# Editing a nanobody against molybdenum cofactor guanylyltransferase

The target is molybdenum cofactor guanylyltransferase from Alphaproteobacteria, or possibly one domain of it. The site spans helices, strands and loops, and mixes nonpolar side chains with charged ones.

Target sequence: MMVAAVILAGGRATRMGGGDKPLLALRDRPLLAHVIDRLDPQVEAMAISANGDPARFAAYDLPVLPDATPDFPGPLAGIVAGMDWAAAKGFSHILSAPGDTPFLPADLVVRLARHPFAMAESRGRKHPVVALWPVVLREAIRKALAGGERRVGRVAAEFGARSVRFDGPEDPFFNVNTPEDLDEAQNRLAT

Starting nanobody: QVQLVESGGGMVQPGGSLRLSCAASGFTFPALLESWVRRAPGKGPEWVSVIIPELDMASYADSVEGRFTISRDNAKNTLYLQMNSLKPEDTALYYCARLVEDSSLNVETYWGQGTQVTVSS

Co-folded model of the target and the binder:
């Protein structure tokens, strides 16, 4: 199994002054930099999924992938674009993750890779945007998106994605949406 | 004409075993994904097991893991589901499904007619 990461970086910081959410600073580094650091040891390559001017991510020296189907915005479009990119490079899977989840588990890929298709779960909630996708399904996923489906969890379940639990004292899939979340993330890094 | 035909269903007591078969015919392209899906009385469809032939990997729903085994015989173009330690809650109509991609990148899922499995004392 050869896995590449696709970091979904299209989120906006609407509750924190606007702009690109993954570029908001946490401990003097963008959220995206923390996500990259967590995923880099676990995968063979990485790309950033985002629309608009790729120059805003130039500092990371990673490919920036616009949506494969620009008429259908949302995380599925970025996932399909990532699968296309990874398939062209000979990878069997992508690992998708949001650019605002700075605490991803160090064993994320190893644990998901026990299954042909898997998504993360913690504290009784599924996190379908944190998932391992077999690239052979990319045309089937593209067809669902073209047919109007936007719900990542529904598509993943339709094709038999296994839910894998990551339970512990803190939620590894904590994402930053508000100033309060940013404060919480700062506190977790202090310990 | 492409076709999927399930067989091997029937009545069995709790703790018993059955092996379901799904014979595929008329397909010119290999399966990308094959699955077993069940529909219990009054309930919606529930996927049971999936296999991705190119990866030689399978996964199972939590409710059947450790009891059911999906497998393929490529020479016979047949998908199997070995069901052991059957429970009354496994009672359902079991369907096989096959996802195929043609040379023009068109994808389609084909379904069988289903085979009934009934587990009762």
């Amino acid at each position: 199994m050869m896995v590449a990461a696709v970091i979904l970086a299209g989120g906006r910081a609407t509750r924190m002054g606007g702009g690109d959410k993954p570029l908001l600073a946490l401990r003097d580094r963008p959220l995206l930099a923390h996500v990259i650091d967590r995923l880099d040891p676990q995968v063979e390559a990485m790309a950033i999924s985002a629309n608009g001017d790729p120059a805003r991510f130039a500092a990371y020296d990673l490919p920036v992938l616009p949506d494969a189907t620009p008429d259908f915005p949302g995380p599925l479009a970025g996932i399909v674009a990532g699968m296309d990119w990874a398939a062209a490079k000979g990878f069997s899977h992508i690992l998708s993750a949001p650019g605002d989840t700075p605490f991803l588990p160090a064993d994320l890929v190893v644990r998901l890779a026990r299954h042909p298709f898997a998504m993360a779960e913690s504290r009784g909630r599924k996190h379908p945007v944190v998932a391992l996708w077999p690239v052979v399904l990319r045309e089937a996923i593209r067809k669902a998106l073209a047919g109007g489906e936007r719900r990542v969890g529904r598509v993943a379940a339709e094709f038999g994605a296994r839910s894998v639990r990551f339970d512990g004292p803190e939620d590894p899939f904590f994402n930053v949406n508000t100033p309060e979340d940013l404060d919480e993330a700062q506190n977790r890094l202090a310990t | 004409q492409v076709q999927l035909v399930e067989s091997g269903g029937g009545m069995v007591q709790p703790g018993g075993s059955l092996r379901l078969s799904c014979a595929a015919s008329g397909f010119t392209f290999p399966a990308l994904l094959e699955s077993w899906v069940r529909r219990a009385p009054g309930k919606g469809p529930e996927w049971v097991s999936v296999i991705i032939p190119e990866l030689d990997m399978a996964s199972y729903a939590d409710s059947v893991e450790g009891r059911f085994t999906i497998s393929r015989d490529n020479a016979k173009n047949t998908l199997y589901l070995q069901m052991n330690s059957l429970k009354p809650e496994d009672t359902a109509l079991y369907y096989c499904a096959r996802l195929v991609e043609d040379s023009s990148l068109n994808v389609e899922t084909y379904w069988g007619q289903g085979t009934q499995v009934t587990v009762s004392s």

Every structure and binding outcome here comes from a computational prediction, and none has been measured in an experiment. Residues are numbered sequentially along each chain, not by an antibody scheme. Each round edits the best design so far, called the parent.

## V107K

Q: What happens when the binder's Val107, in CDR3, becomes lysine?

A: V107K is predicted to be strongly deleterious. Valine rests against the target's helical Glu139, Ala140 and Lys143, with a backbone hydrogen bond to Lys143. The variant cannot be placed reliably, so any reason is an inference: lysine may spoil compact packing and repel the target's Lys143.

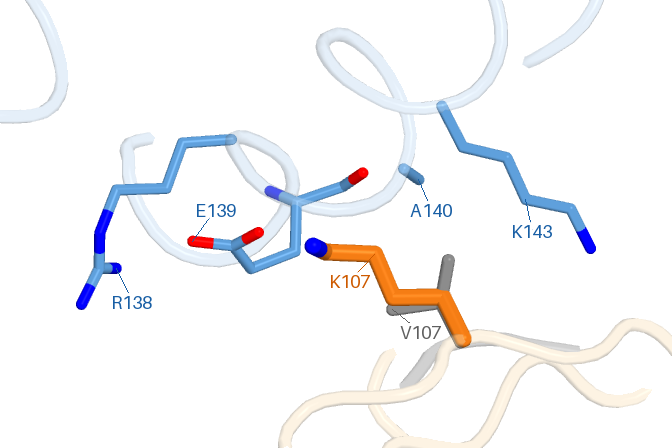
V107K overlaid on the parent's pose, with the old side chain gray, the new one orange, and target Arg138, Glu139, Ala140 and Lys143 blue. The close-ups each come from a single predicted structure, whose polar contacts are dashed; the discussion ignores those that don't recur across predictions.

## L99D

Q: How does aspartate fare in place of Leu99 in the binder's CDR3?

A: The prediction for L99D is strongly deleterious. Leucine lies against the target's Ala140, while the variant has no dependable binding mode. Burying a charge beside this nonpolar surface is probably costly.

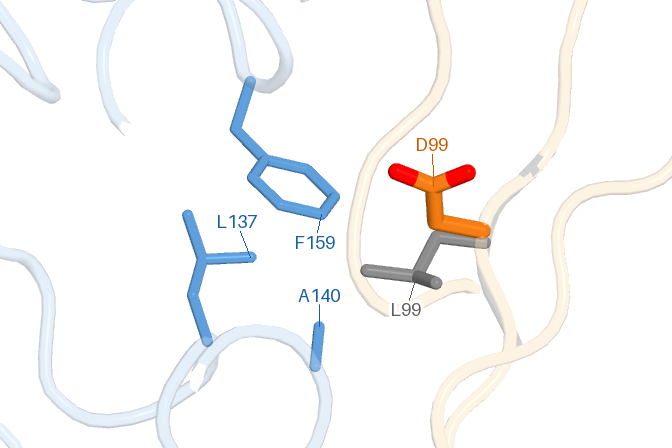
L99D overlaid on the parent's pose, with target Leu137, Ala140 and Phe159.

## L99F

Q: What about phenylalanine at the same position?

A: L99F is also predicted to be strongly deleterious. Leucine's contact with target Ala140 again gives way to an uncertain complex. Since phenylalanine is hydrophobic too, size and shape seem to matter here.

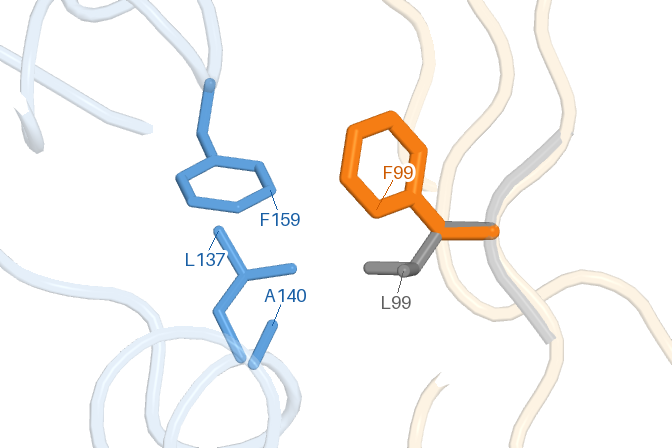
L99F overlaid on the parent's pose, with target Leu137, Ala140 and Phe159.

## E54D+L55M

Q: What follows from two conservative edits in the binder's CDR2?

A: E54D+L55M is predicted to be deleterious. Glu54 grazes the target's Val136, whereas the shorter aspartate makes no lasting contact. Methionine retains leucine's packing on target His93, but the binder's Leu33 loses target Phe159. Either edit could be responsible.

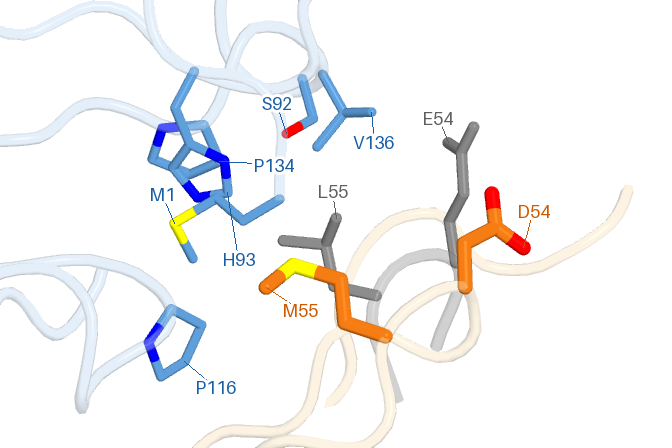
E54D+L55M, with target Met1, Ser92, His93, Pro116, Pro134 and Val136.

## E101Q

Q: Suppose the binder's Glu101, in CDR3, becomes glutamine. What changes?

A: E101Q is predicted to be beneficial, and it joins the parent. Both side chains lie against the target's Glu139, so the amide plausibly preserves the fit while removing repulsion between two acids. The binder also gains packing from Ser59 to target His115 and from Leu99 to target Phe159.

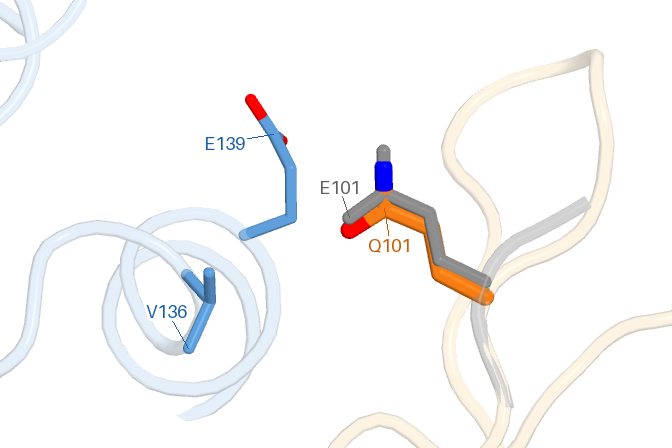
E101Q, with target Val136 and Glu139.

## A58I+S59I

Q: How do two neighboring isoleucines fare in the binder's CDR2?

A: Together, A58I+S59I are predicted to be strongly deleterious. In the parent, Ala58 just brushes the target's Pro116, and Ser59 nestles against the target's loop residues His115 and Pro116. The variant's placement is unreliable. Branched side chains may crowd that loop, though this round cannot separate the edits.

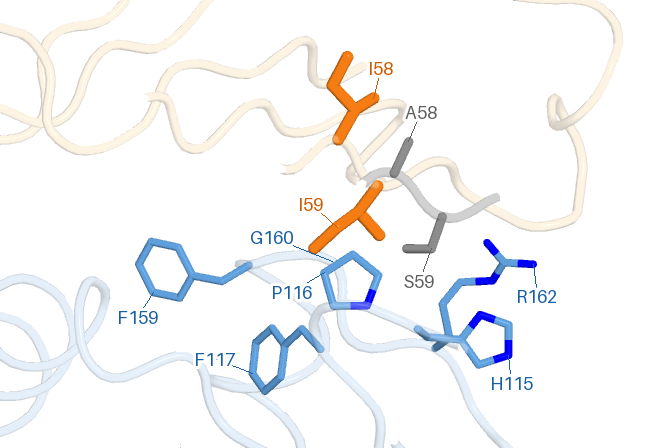
A58I+S59I, with target His115, Pro116, Phe117, Phe159, Gly160 and Arg162.

## S59E+L99N

Q: What if the binder takes glutamate at 59 and asparagine at 99?

A: S59E+L99N comes out as strongly deleterious in the prediction. Ser59 meets target His115 and Pro116, and Leu99 meets target Ala140 and Phe159, but the variant yields no trustworthy complex. Losing leucine could suffice, given the earlier edits at 99, so glutamate's own effect is unknown.

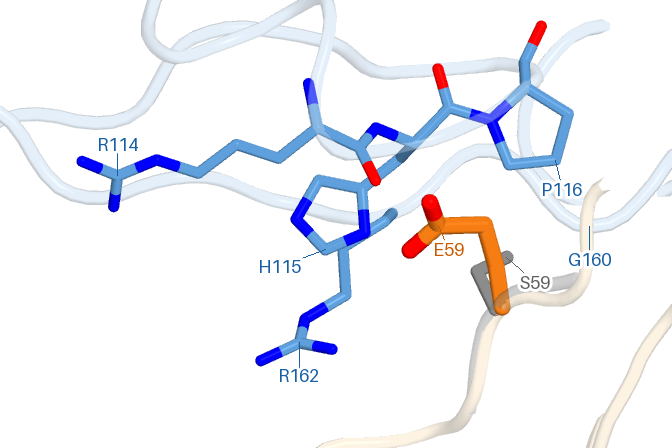
S59E overlaid on the parent's pose, with target Arg114, His115, Pro116, Gly160 and Arg162.

## S59W

Q: What does tryptophan do at binder position 59?

A: A strongly deleterious effect is predicted for S59W. Serine fits against target His115 and Pro116, while the variant finds no convincing placement. The large ring may simply lack room.

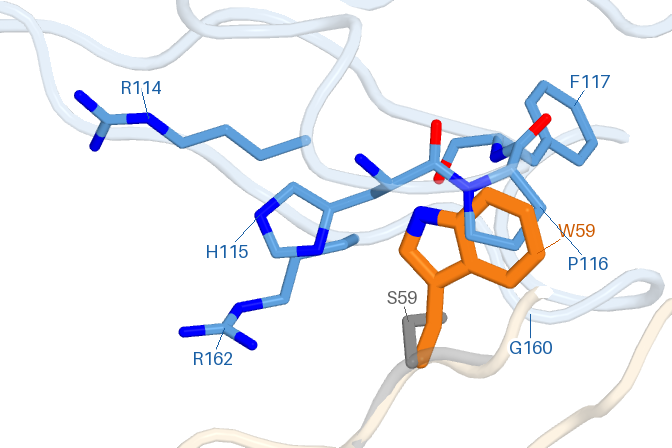
S59W overlaid on the parent's pose, with target Arg114, His115, Pro116, Phe117, Gly160 and Arg162.

## S59L

Q: And leucine at that position?

A: S59L is likewise predicted to be strongly deleterious. With serine no longer against target His115 and Pro116, the binder's position becomes uncertain. Added nonpolar bulk appears to suit this spot poorly.

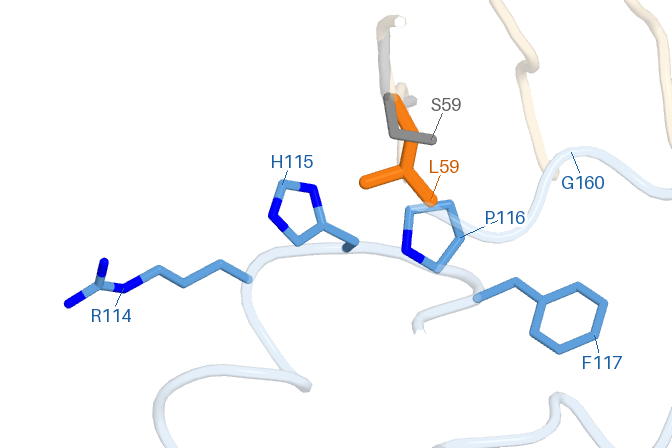
S59L overlaid on the parent's pose, with target Arg114, His115, Pro116, Phe117 and Gly160.

## A58I

Q: How does the binder respond to isoleucine at 58 alone?

A: By itself, A58I is predicted to be strongly deleterious. Like alanine, isoleucine only skims target Pro116, so the local contacts do not explain the result. The binder's Leu99 loses target Phe159, which may reflect a wider shift. This edit could have been enough to undermine A58I+S59I.

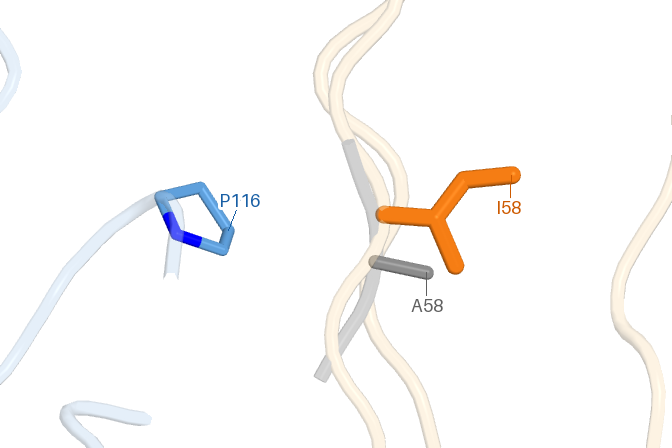
A58I, with target Pro116.

## S59D

Q: What comes of replacing the binder's Ser59 with aspartate?

A: S59D is predicted to be beneficial and is carried forward with E101Q. Aspartate keeps serine's packing on target His115 and Pro116, and adds a hydrogen bond to His115 and a salt bridge to target Arg162.

Leucine has a similar branched shape, so the difference probably lies in chemistry: a short carboxylate finds polar partners here. The longer glutamate appears only alongside L99N, which prevents a clean comparison.

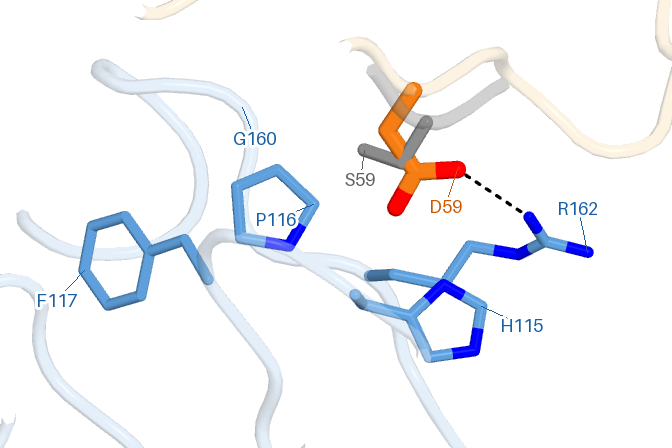
S59D, with target His115, Pro116, Phe117, Gly160 and Arg162.

## L105R

Q: What happens when Leu105 in the binder's CDR3 becomes arginine?

A: L105R is predicted to be neutral, and the parent stays as it is. Arginine lies against target Glu139 as leucine does, and adds a salt bridge to it. The cost of stripping water from both charges and ordering a flexible side chain may cancel the attraction.

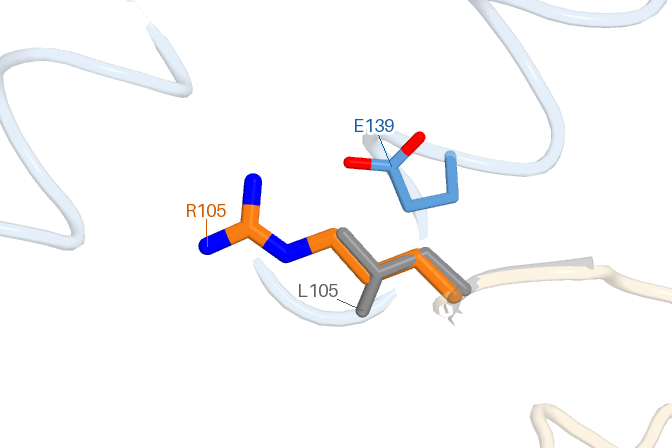
L105R, with target Glu139.

## E34M+L105R

Q: What if that arginine comes with methionine in place of Glu34 in the binder's CDR1?

A: The pair E34M+L105R is predicted to be beneficial, and both edits enter the parent. Arg105 again adds a salt bridge to the packing on target Glu139, although it sits near the target's positive Arg138. Neither residue at 34 holds a stable target contact. Nearby, the binder's Leu32 gains target Val136, while its Leu33 loses target Leu137.

Because L105R alone is neutral, the gain appears to need E34M, by itself or with arginine. Methionine may act indirectly by changing how CDR1 settles.

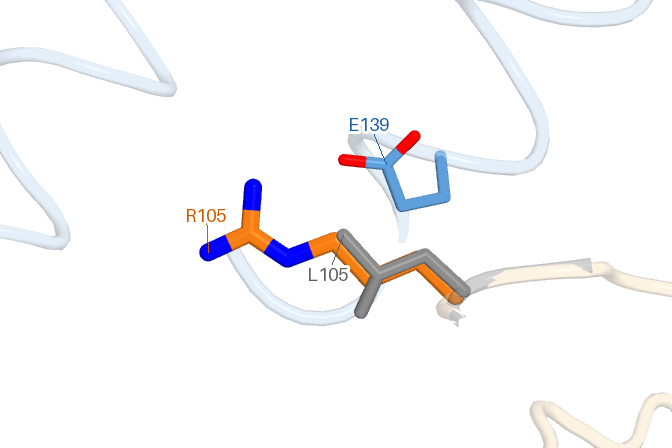
L105R, with target Glu139.

## R105G

Q: How does the binder fare with glycine at 105?

A: The prediction for R105G is neutral, so arginine stays. Glycine hardly reaches target Glu139, giving up the salt bridge but also the like-charge encounter with target Arg138. The binder's Leu32 loses target Val136 as well. The side chain at 105 seems to contribute little on balance.

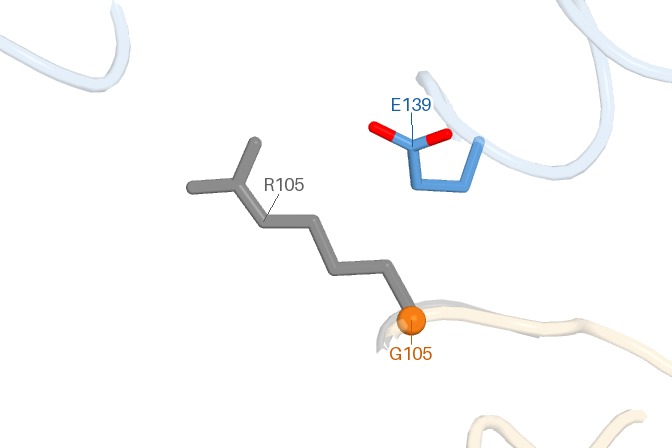
R105G, with target Glu139.

## L33T

Q: What does threonine do in place of Leu33 in the binder's CDR1?

A: L33T is predicted to be strongly deleterious. Leucine presses against target Phe159, and the variant has no reliable docked arrangement. Shorter and more polar, threonine probably cannot cover that aromatic surface.

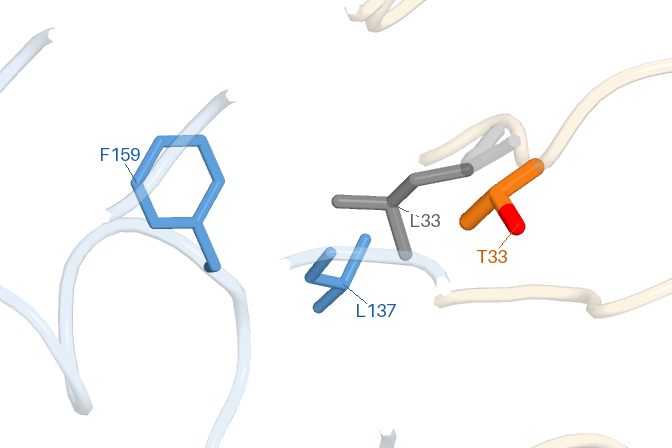
L33T overlaid on the parent's pose, with target Leu137 and Phe159.

## What this target wants

The best design carries E34M+S59D+E101Q+L105R. It is predicted to be far better than the start, and its interface is modelled with confidence.

Final nanobody: QVQLVESGGGMVQPGGSLRLSCAASGFTFPALLMSWVRRAPGKGPEWVSVIIPELDMADYADSVEGRFTISRDNAKNTLYLQMNSLKPEDTALYYCARLVQDSSRNVETYWGQGTQVTVSS

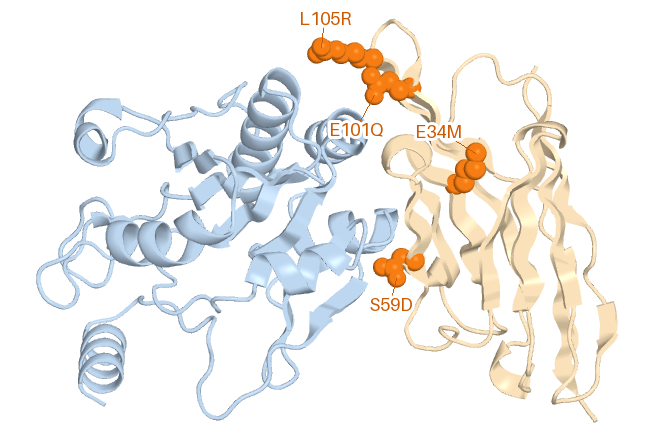
The final complex, with the target pale blue, the binder pale orange, and side chains that differ from the start as orange spheres.

The predictions favor keeping the binder's aliphatic Leu33, Leu99 and Val107 against the target's helical surface around Ala140, Lys143 and Phe159. They also favor a short acid at binder position 59, facing target His115 and Arg162, and a neutral amide at 101, beside target Glu139. In the binder, alanine is preferred to isoleucine at 58, methionine at 34 seems to help indirectly, and 105 tolerates leucine, arginine or glycine.

Other modelled contacts remain untested. The binder's Trp47, Ile52 and Met57 cover target loops, its Asp62 and Glu65 pair with target Arg162, and its Glu108 pairs with target Lys143.

On the binder, the predictions argue against nonpolar bulk at 58 or 59, aspartate or phenylalanine at 99, lysine at 107, threonine at 33, and the pair E54D+L55M.